Case study: a nanobody against the glycine cleavage system H protein

The target is the glycine cleavage system H protein from Pentapetalae, and the binder is a nanobody.

Target sequence: MALRLFASRAASRLGISLLPRSYATVVGDLKYTDSHEWVKVEGNSATIGITDHAQEHLGDVVYVELPEEGAAVSQGTAFGAVESVKASSDVNSPISGTVTEVNNEVGDSPGLVNSSPYEKGWIIKVDLSSSDELNSLMDADKYSKFCEEEDAKH

Starting nanobody sequence: QVQLQESGGGLVQAGGSLRLSCTYSGQGFTIPPVGWFRQAPGKERETVATIQMKSGATQYADAVKGRFTISRDNAKDTVYLEMNSLKPEDTAVYYCASVIKRAGARVQMNWGQGTQVTVSS

In silico complex, binder last:
């Protein structure tokens, strides 16, 4: 969050109350989808979750549908779901591969998706079948612009 | 399909106690209720307490921590909400809910009918 990152010096004192609107956090070293999933790649292992923007728009998450270890996932295809008081959302995989870990802590405490979307709220880890698929995903800057444009439609 | 029936609501004076019950039944694949929720007039429905289906782990809204307790009795297919030290701001319709998934459909919340809790000063 570079709190300073965005509060441009020129605007911070005049038209902007302290924290006049809540900006969803975007982490710089991740890749993102237009359906609001993130992926972090470490070697051939990819960790997947939903973004701060997604959890904020969903509200209180009360259930997370988790896949089984060993399941195959495909880029753009749902592997699970997040259910909140207000809405349900599929969780689509940013990449293709085989599920190696499932976050049972999120199954036990779905609210971790809300409170810690990028750390404790991860959903699955995947052994990648193709790193080339990462090239089609958004980086943090592009994703931030996508969210701004999406929110502006309201 | 999955049927949820809340009971135990009513009128109680501030500082009083109530116990809500949510009995669930269904055909085939039934997921037990995931929690209790409430909606006061003019407000959005909010989470009160949740109980994880597998581990039994519980979570509570800050406003009810220390006063409310969620529990489950699998032998009776019932989820409870013990409400103590009730306050007028706890006045709402209380719902239990479960999660269902139909073939070819998204996971959806399945809501009960609700039971009114009114806390008078």

Residues are numbered sequentially along each chain as shown. Structures and outcomes alike were computed by a structure prediction model; no assay measured any binding.

The first candidate carried arginine in place of Lys101, in the binder's CDR3. The mutation was predicted to be beneficial, and the candidate became the new template. The starting design had no reliably predicted placement on the target, so the old lysine's contacts cannot be described. In the new model, Arg101 formed a salt bridge with the target's Glu65, which lies in a strand. Lysine and arginine are both positively charged, so charge alone does not separate them; the larger, flatter head group of arginine may suit this acidic site better, though that is an inference.

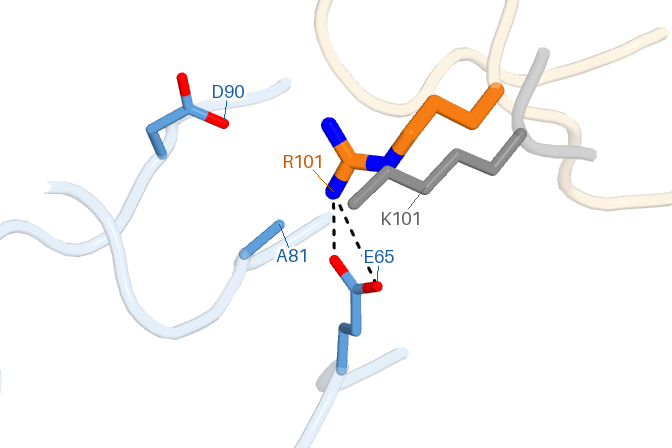
Close-up of arginine in place of Lys101, with the old side chain in gray, the new one in orange and the target's Glu65, Ala81 and Asp90 in blue. In every panel, a dashed line is a polar contact in that particular model; the text follows the consensus of the predictions, so the two can differ.

The next candidate had lysine in place of Val107, also in CDR3. It was a poorer predicted binder than the template, which was kept. In the template, Val107 lay against the target's Glu65 and Ala81. With lysine there, the model no longer placed the binder with confidence, so no replacement contacts can be read. A positive charge near Glu65 might have been expected to help, and the contacts do not explain why it did not.

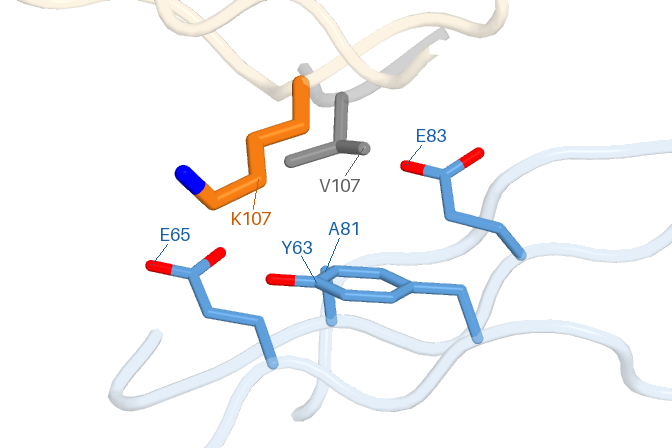
Close-up of lysine in place of Val107, with the target's Tyr63, Glu65, Ala81 and Glu83.

Tyrosine in place of Ser55 came next, in CDR2. This mutation was predicted to be strongly deleterious, and the template stayed as it was. Ser55 had made a hydrogen bond to Asp108, a residue in a helix of the target. The tyrosine version gave no dependable placement, so its own contacts are unknown. Tyrosine also carries a hydroxyl group, which suggests that its much greater size, rather than a lack of polarity, was the difficulty.

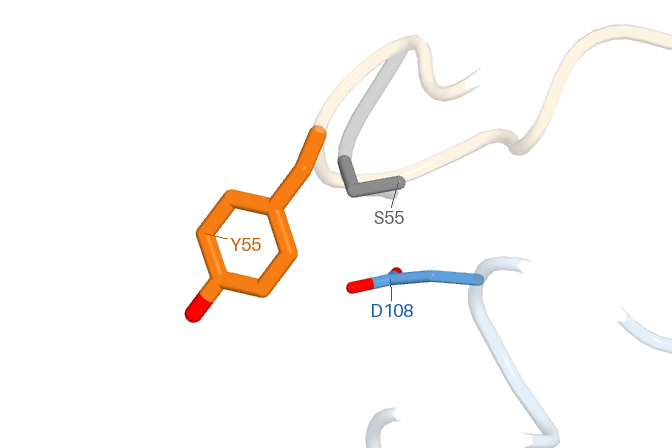
Close-up of tyrosine in place of Ser55, with the target's Asp108.

Another CDR2 candidate had alanine in place of Thr50. It was a much poorer predicted binder and was not carried forward. Thr50 had rested against the target's Val62, a nonpolar residue in a strand. After the change, the binder's position on the target could not be predicted reliably. Alanine is smaller than threonine, so a likely reason is that it filled less of the space beside Val62.

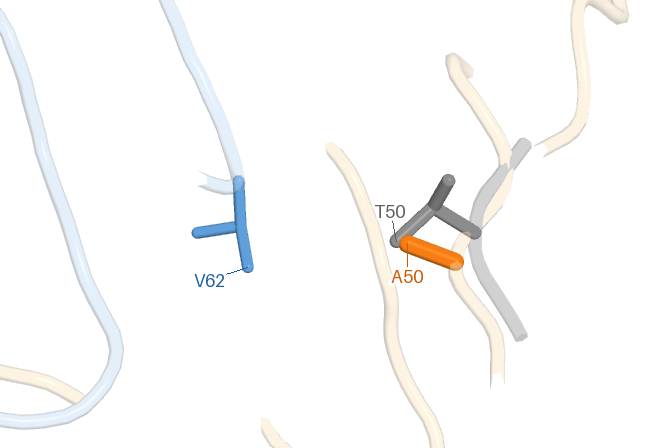
Close-up of alanine in place of Thr50, with the target's Val62.

The following candidate placed asparagine in place of Gln108, in CDR3. The mutation was predicted to be neutral, and the template was retained. Gln108 had only a marginal contact with the target's Glu83; Asn108 kept that light contact and added a similarly slight one with Ser88. Both side chains end in the same amide group and differ in length by a single carbon, so a small effect is unsurprising.

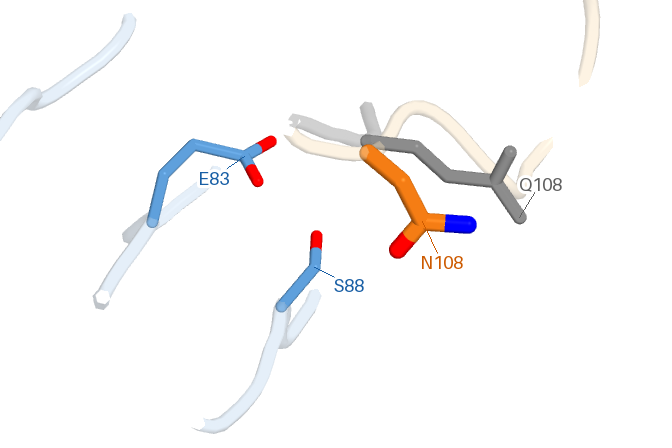
Close-up of asparagine in place of Gln108, with the target's Glu83 and Ser88.

CDR3 was changed again with glutamate in place of Arg101, the residue introduced by the first candidate. This was predicted to be deleterious, leaving Arg101 in the template. The arginine's salt bridge with the target's Glu65 could not survive a reversal of charge, and the glutamate version had no trustworthy placement. Two negative charges would be expected to repel each other here, which offers a simple explanation for the loss.

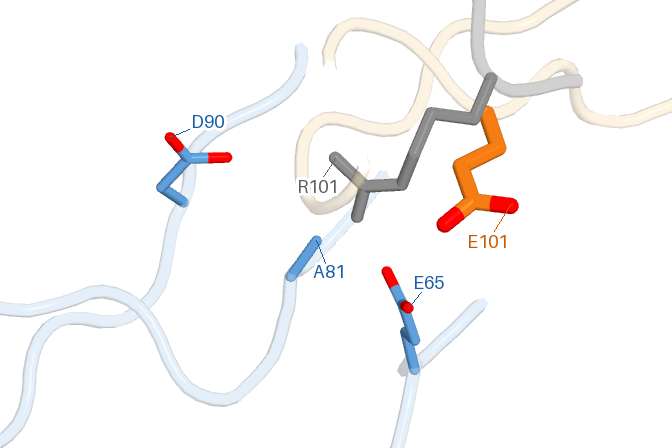
Close-up of glutamate in place of Arg101, with the target's Glu65, Ala81 and Asp90.

One candidate combined two mutations: alanine in place of Pro33, in CDR1, and glutamine in place of Ala105, in CDR3. Together they were predicted to be strongly beneficial, and both entered the template. Pro33 had made no lasting contact with the target, whereas Ala33 rested against Tyr63. Neither Ala105 nor Gln105 held a stable contact. Elsewhere on the binder, Pro32 also came to lie against Tyr63, Gln52 gained a hydrogen bond to the backbone of Val62, and Gln59 settled against Ser109. The new contact at position 33 is suggestive, perhaps because alanine frees the loop from proline's rigid ring, but the two mutations were not tested apart and the credit cannot be divided.

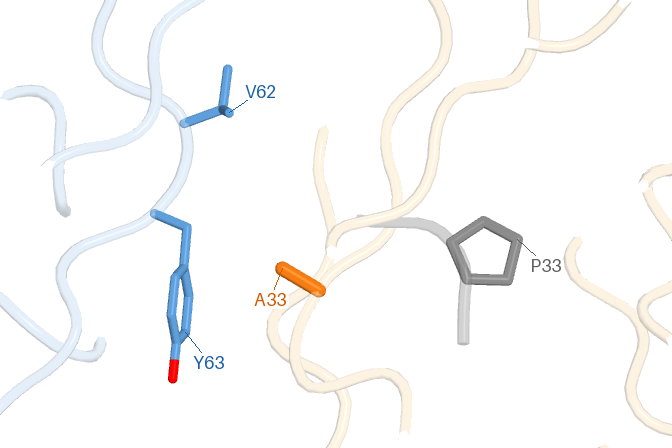
Close-up of alanine in place of Pro33, with the old binder laid onto the new pose and the target's Val62 and Tyr63 shown.

Tyrosine in place of Ser55 was then tried again, now on the updated template. It was once more predicted to be deleterious, though less severely than before, and serine remained. This time the placement could be read: the hydrogen bond from Ser55 to the target's Asp108 was gone, and Tyr55 made only slight contact with that residue. The result again fits the idea that a bulky aromatic side chain is too large for this spot.

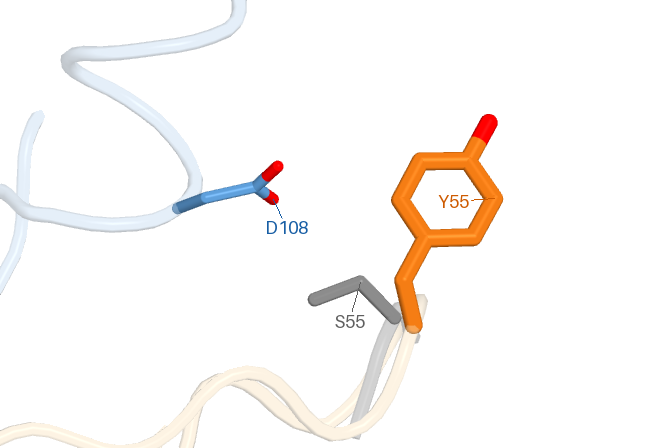
Close-up of tyrosine in place of Ser55 on the updated template, with the target's Asp108.

Also in CDR2, a candidate had leucine in place of Gln59. It was a poorer predicted binder, so Gln59 was kept. The glutamine had lain against the target's Ser109, in a loop; the leucine lost that contact and only grazed Gly111. Leucine is nonpolar and cannot form hydrogen bonds through its side chain, which may make it a weaker match for the polar surface around Ser109.

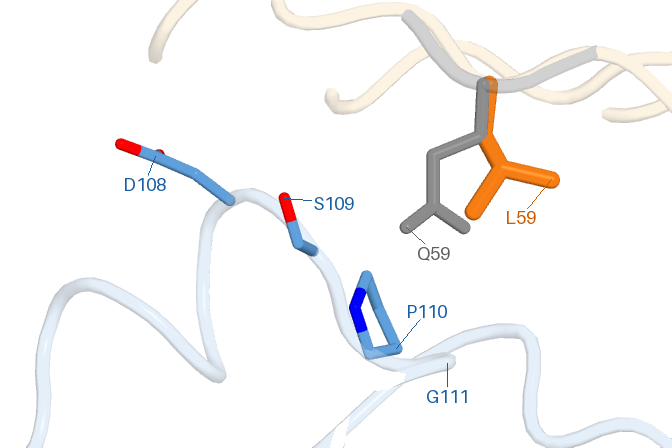
Close-up of leucine in place of Gln59, with the target's Asp108, Ser109, Pro110 and Gly111.

Glycine in place of Arg106 removed a whole side chain from CDR3. The mutation was predicted to be neutral, and the template did not change. Arg106 had formed a salt bridge with the target's Asp90, while Gly106 made no lasting contact. Losing an ionic contact at no predicted cost suggests that this one contributed little to the modelled binding; the contacts do not show why.

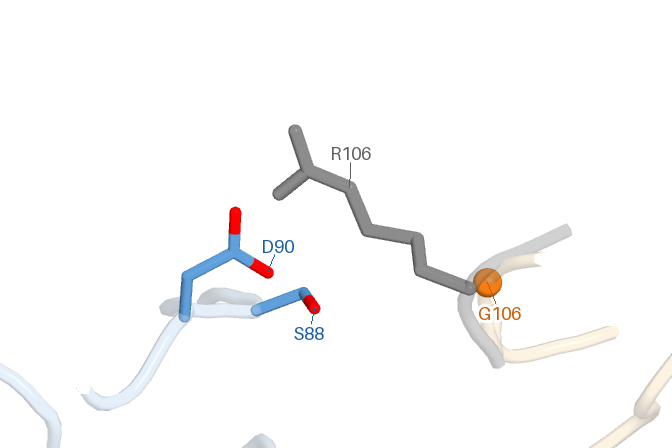
Close-up of glycine in place of Arg106, with the target's Ser88 and Asp90.

Phenylalanine in place of Gln52, in CDR2, was the next mutation. It was predicted to be strongly deleterious, and Gln52 stayed in the template. The glutamine had made a hydrogen bond to the backbone of the target's Val62 and had also lain against Asp108 and Pro110. Phe52 touched Val62, Ser109, Pro110 and Gly111, a broad set of contacts, but could not replace the hydrogen bond. Contacts were also lost between Ala33 and Tyr63, Thr50 and Val62, and Met109 and Glu83. The likely reason is that a large aromatic ring both gave up the polar contact and disturbed its surroundings.

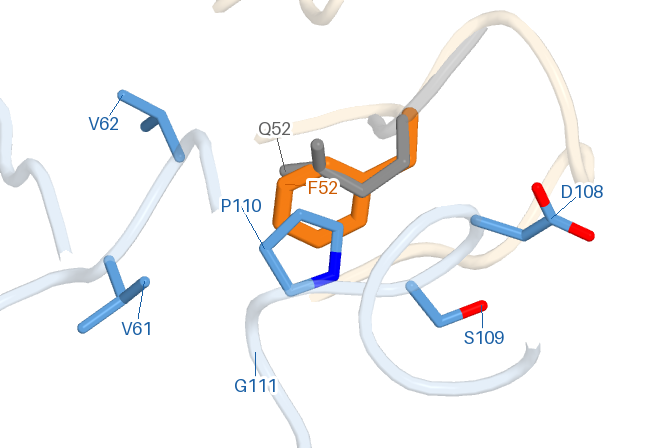
Close-up of phenylalanine in place of Gln52, with the old binder laid onto the new pose and the target's Val61, Val62, Asp108, Ser109, Pro110 and Gly111 shown.

Position 50 was revisited with glycine in place of Thr50. This candidate was a far poorer predicted binder, and threonine was retained. The contact between Thr50 and the target's Val62 disappeared, the binder shifted on the target, and Gln59 lost its contact with Ser109. Glycine has no side chain beyond a hydrogen, so the result agrees with the earlier alanine mutation: trimming this residue appears to remove needed bulk beside Val62.

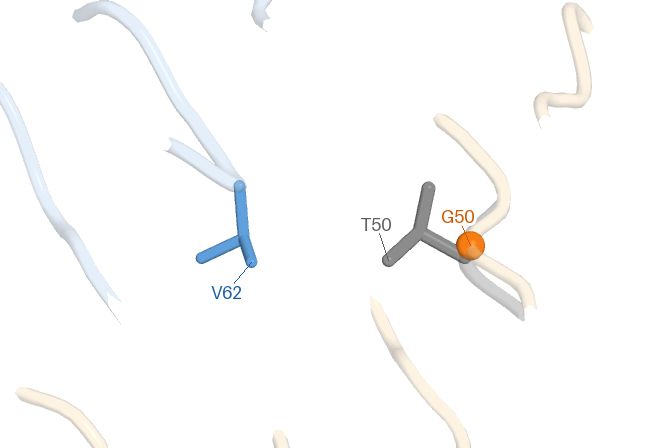
Close-up of glycine in place of Thr50, with the target's Val62.

Next came leucine in place of Ala57, in CDR2. The mutation was predicted to be deleterious, and alanine remained. Both side chains lay against the target's Asp108, so the direct contact survived. The binder's Glu44 even gained a salt bridge with the target's Lys86, but the hydrogen bond from Ser55 to Asp108 was lost. The larger leucine may have crowded that neighboring polar contact.

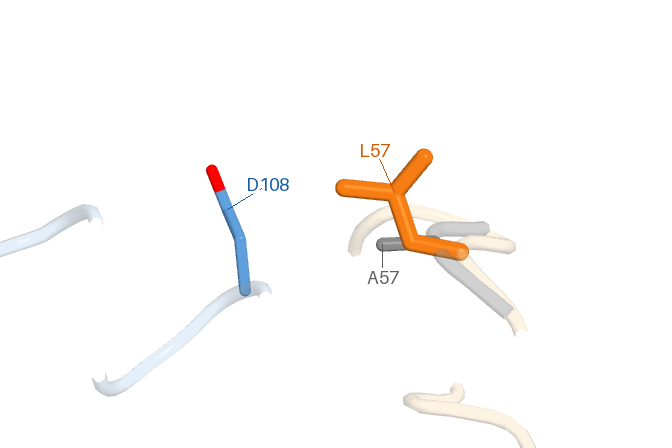
Close-up of leucine in place of Ala57, with the target's Asp108.

A smaller change at the same position put serine in place of Ala57. It was predicted to be neutral, so the template stood. Ser57 kept the contact with the target's Asp108 and added a hydrogen bond to that residue's backbone, yet the extra bond brought no predicted gain. Serine is only slightly larger than alanine, which may be why it was tolerated where leucine was not.

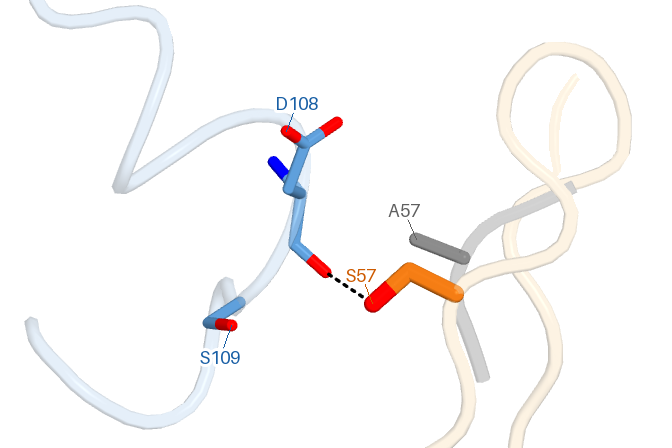
Close-up of serine in place of Ala57, with the target's Asp108 and Ser109.

Lysine in place of Val107 was tested again, on the template that now held Ala33 and Gln105. Here it was predicted to be beneficial, and it was carried forward. Val107 had lain against the target's Tyr63, Glu65 and Glu83; Lys107 kept only a faint contact with Glu83. Meanwhile, Arg101 gained a salt bridge with Glu83, and Met109 lost its contact with that residue. A second positive charge near this acidic patch may have helped, but the same mutation had the opposite outcome on the earlier template, so its effect depends on context that the contacts do not fully explain.

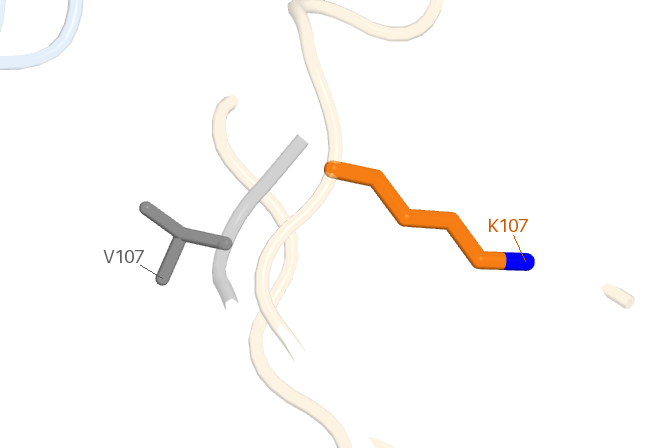
Close-up of lysine in place of Val107, with the old binder laid onto the new pose and no target residue close enough to be drawn.

That candidate was the best overall, and a far better predicted binder than the starting design. It differed from the start by Ala33, Arg101, Gln105 and Lys107.

Final nanobody sequence: QVQLQESGGGLVQAGGSLRLSCTYSGQGFTIPAVGWFRQAPGKERETVATIQMKSGATQYADAVKGRFTISRDNAKDTVYLEMNSLKPEDTAVYYCASVIRRAGQRKQMNWGQGTQVTVSS

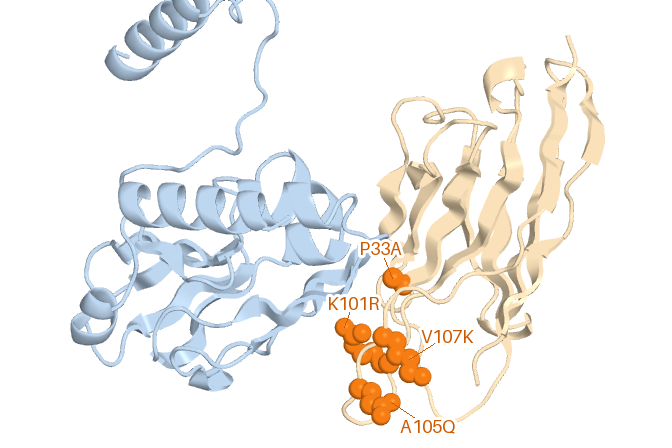
The whole final complex, with the target in pale blue, the binder in pale orange and the side chains that differ from the starting design as orange spheres.

For this target, the predictions favor a binder that matches two kinds of surface. The first is the strand region around Val62, Tyr63, Glu65 and Glu83. Position 50 needs the modest bulk of threonine beside Val62, as both smaller residues were strongly unfavorable. Position 101 favors arginine, which in the final model bridges Glu65 and Glu83; glutamate should be avoided there. Alanine at position 33 lies against Tyr63, but its benefit was seen only together with glutamine at position 105. Lysine at position 107 is favored only in that later setting.

The second surface runs from Asp108 to Gly111. Here the predictions favor small or polar CDR2 side chains: serine at position 55, alanine or serine at 57, and glutamine at 52 and 59. Tyrosine at 55, phenylalanine at 52, and leucine at 57 or 59 are best avoided. Positions 106 and 108 looked more forgiving in the single substitution tried at each, although both were tested before the final template was reached. The broader lesson is that more contacts did not guarantee a better prediction: phenylalanine at 52 touched many residues and still fared far worse, while removing the salt bridge at 106 made little difference.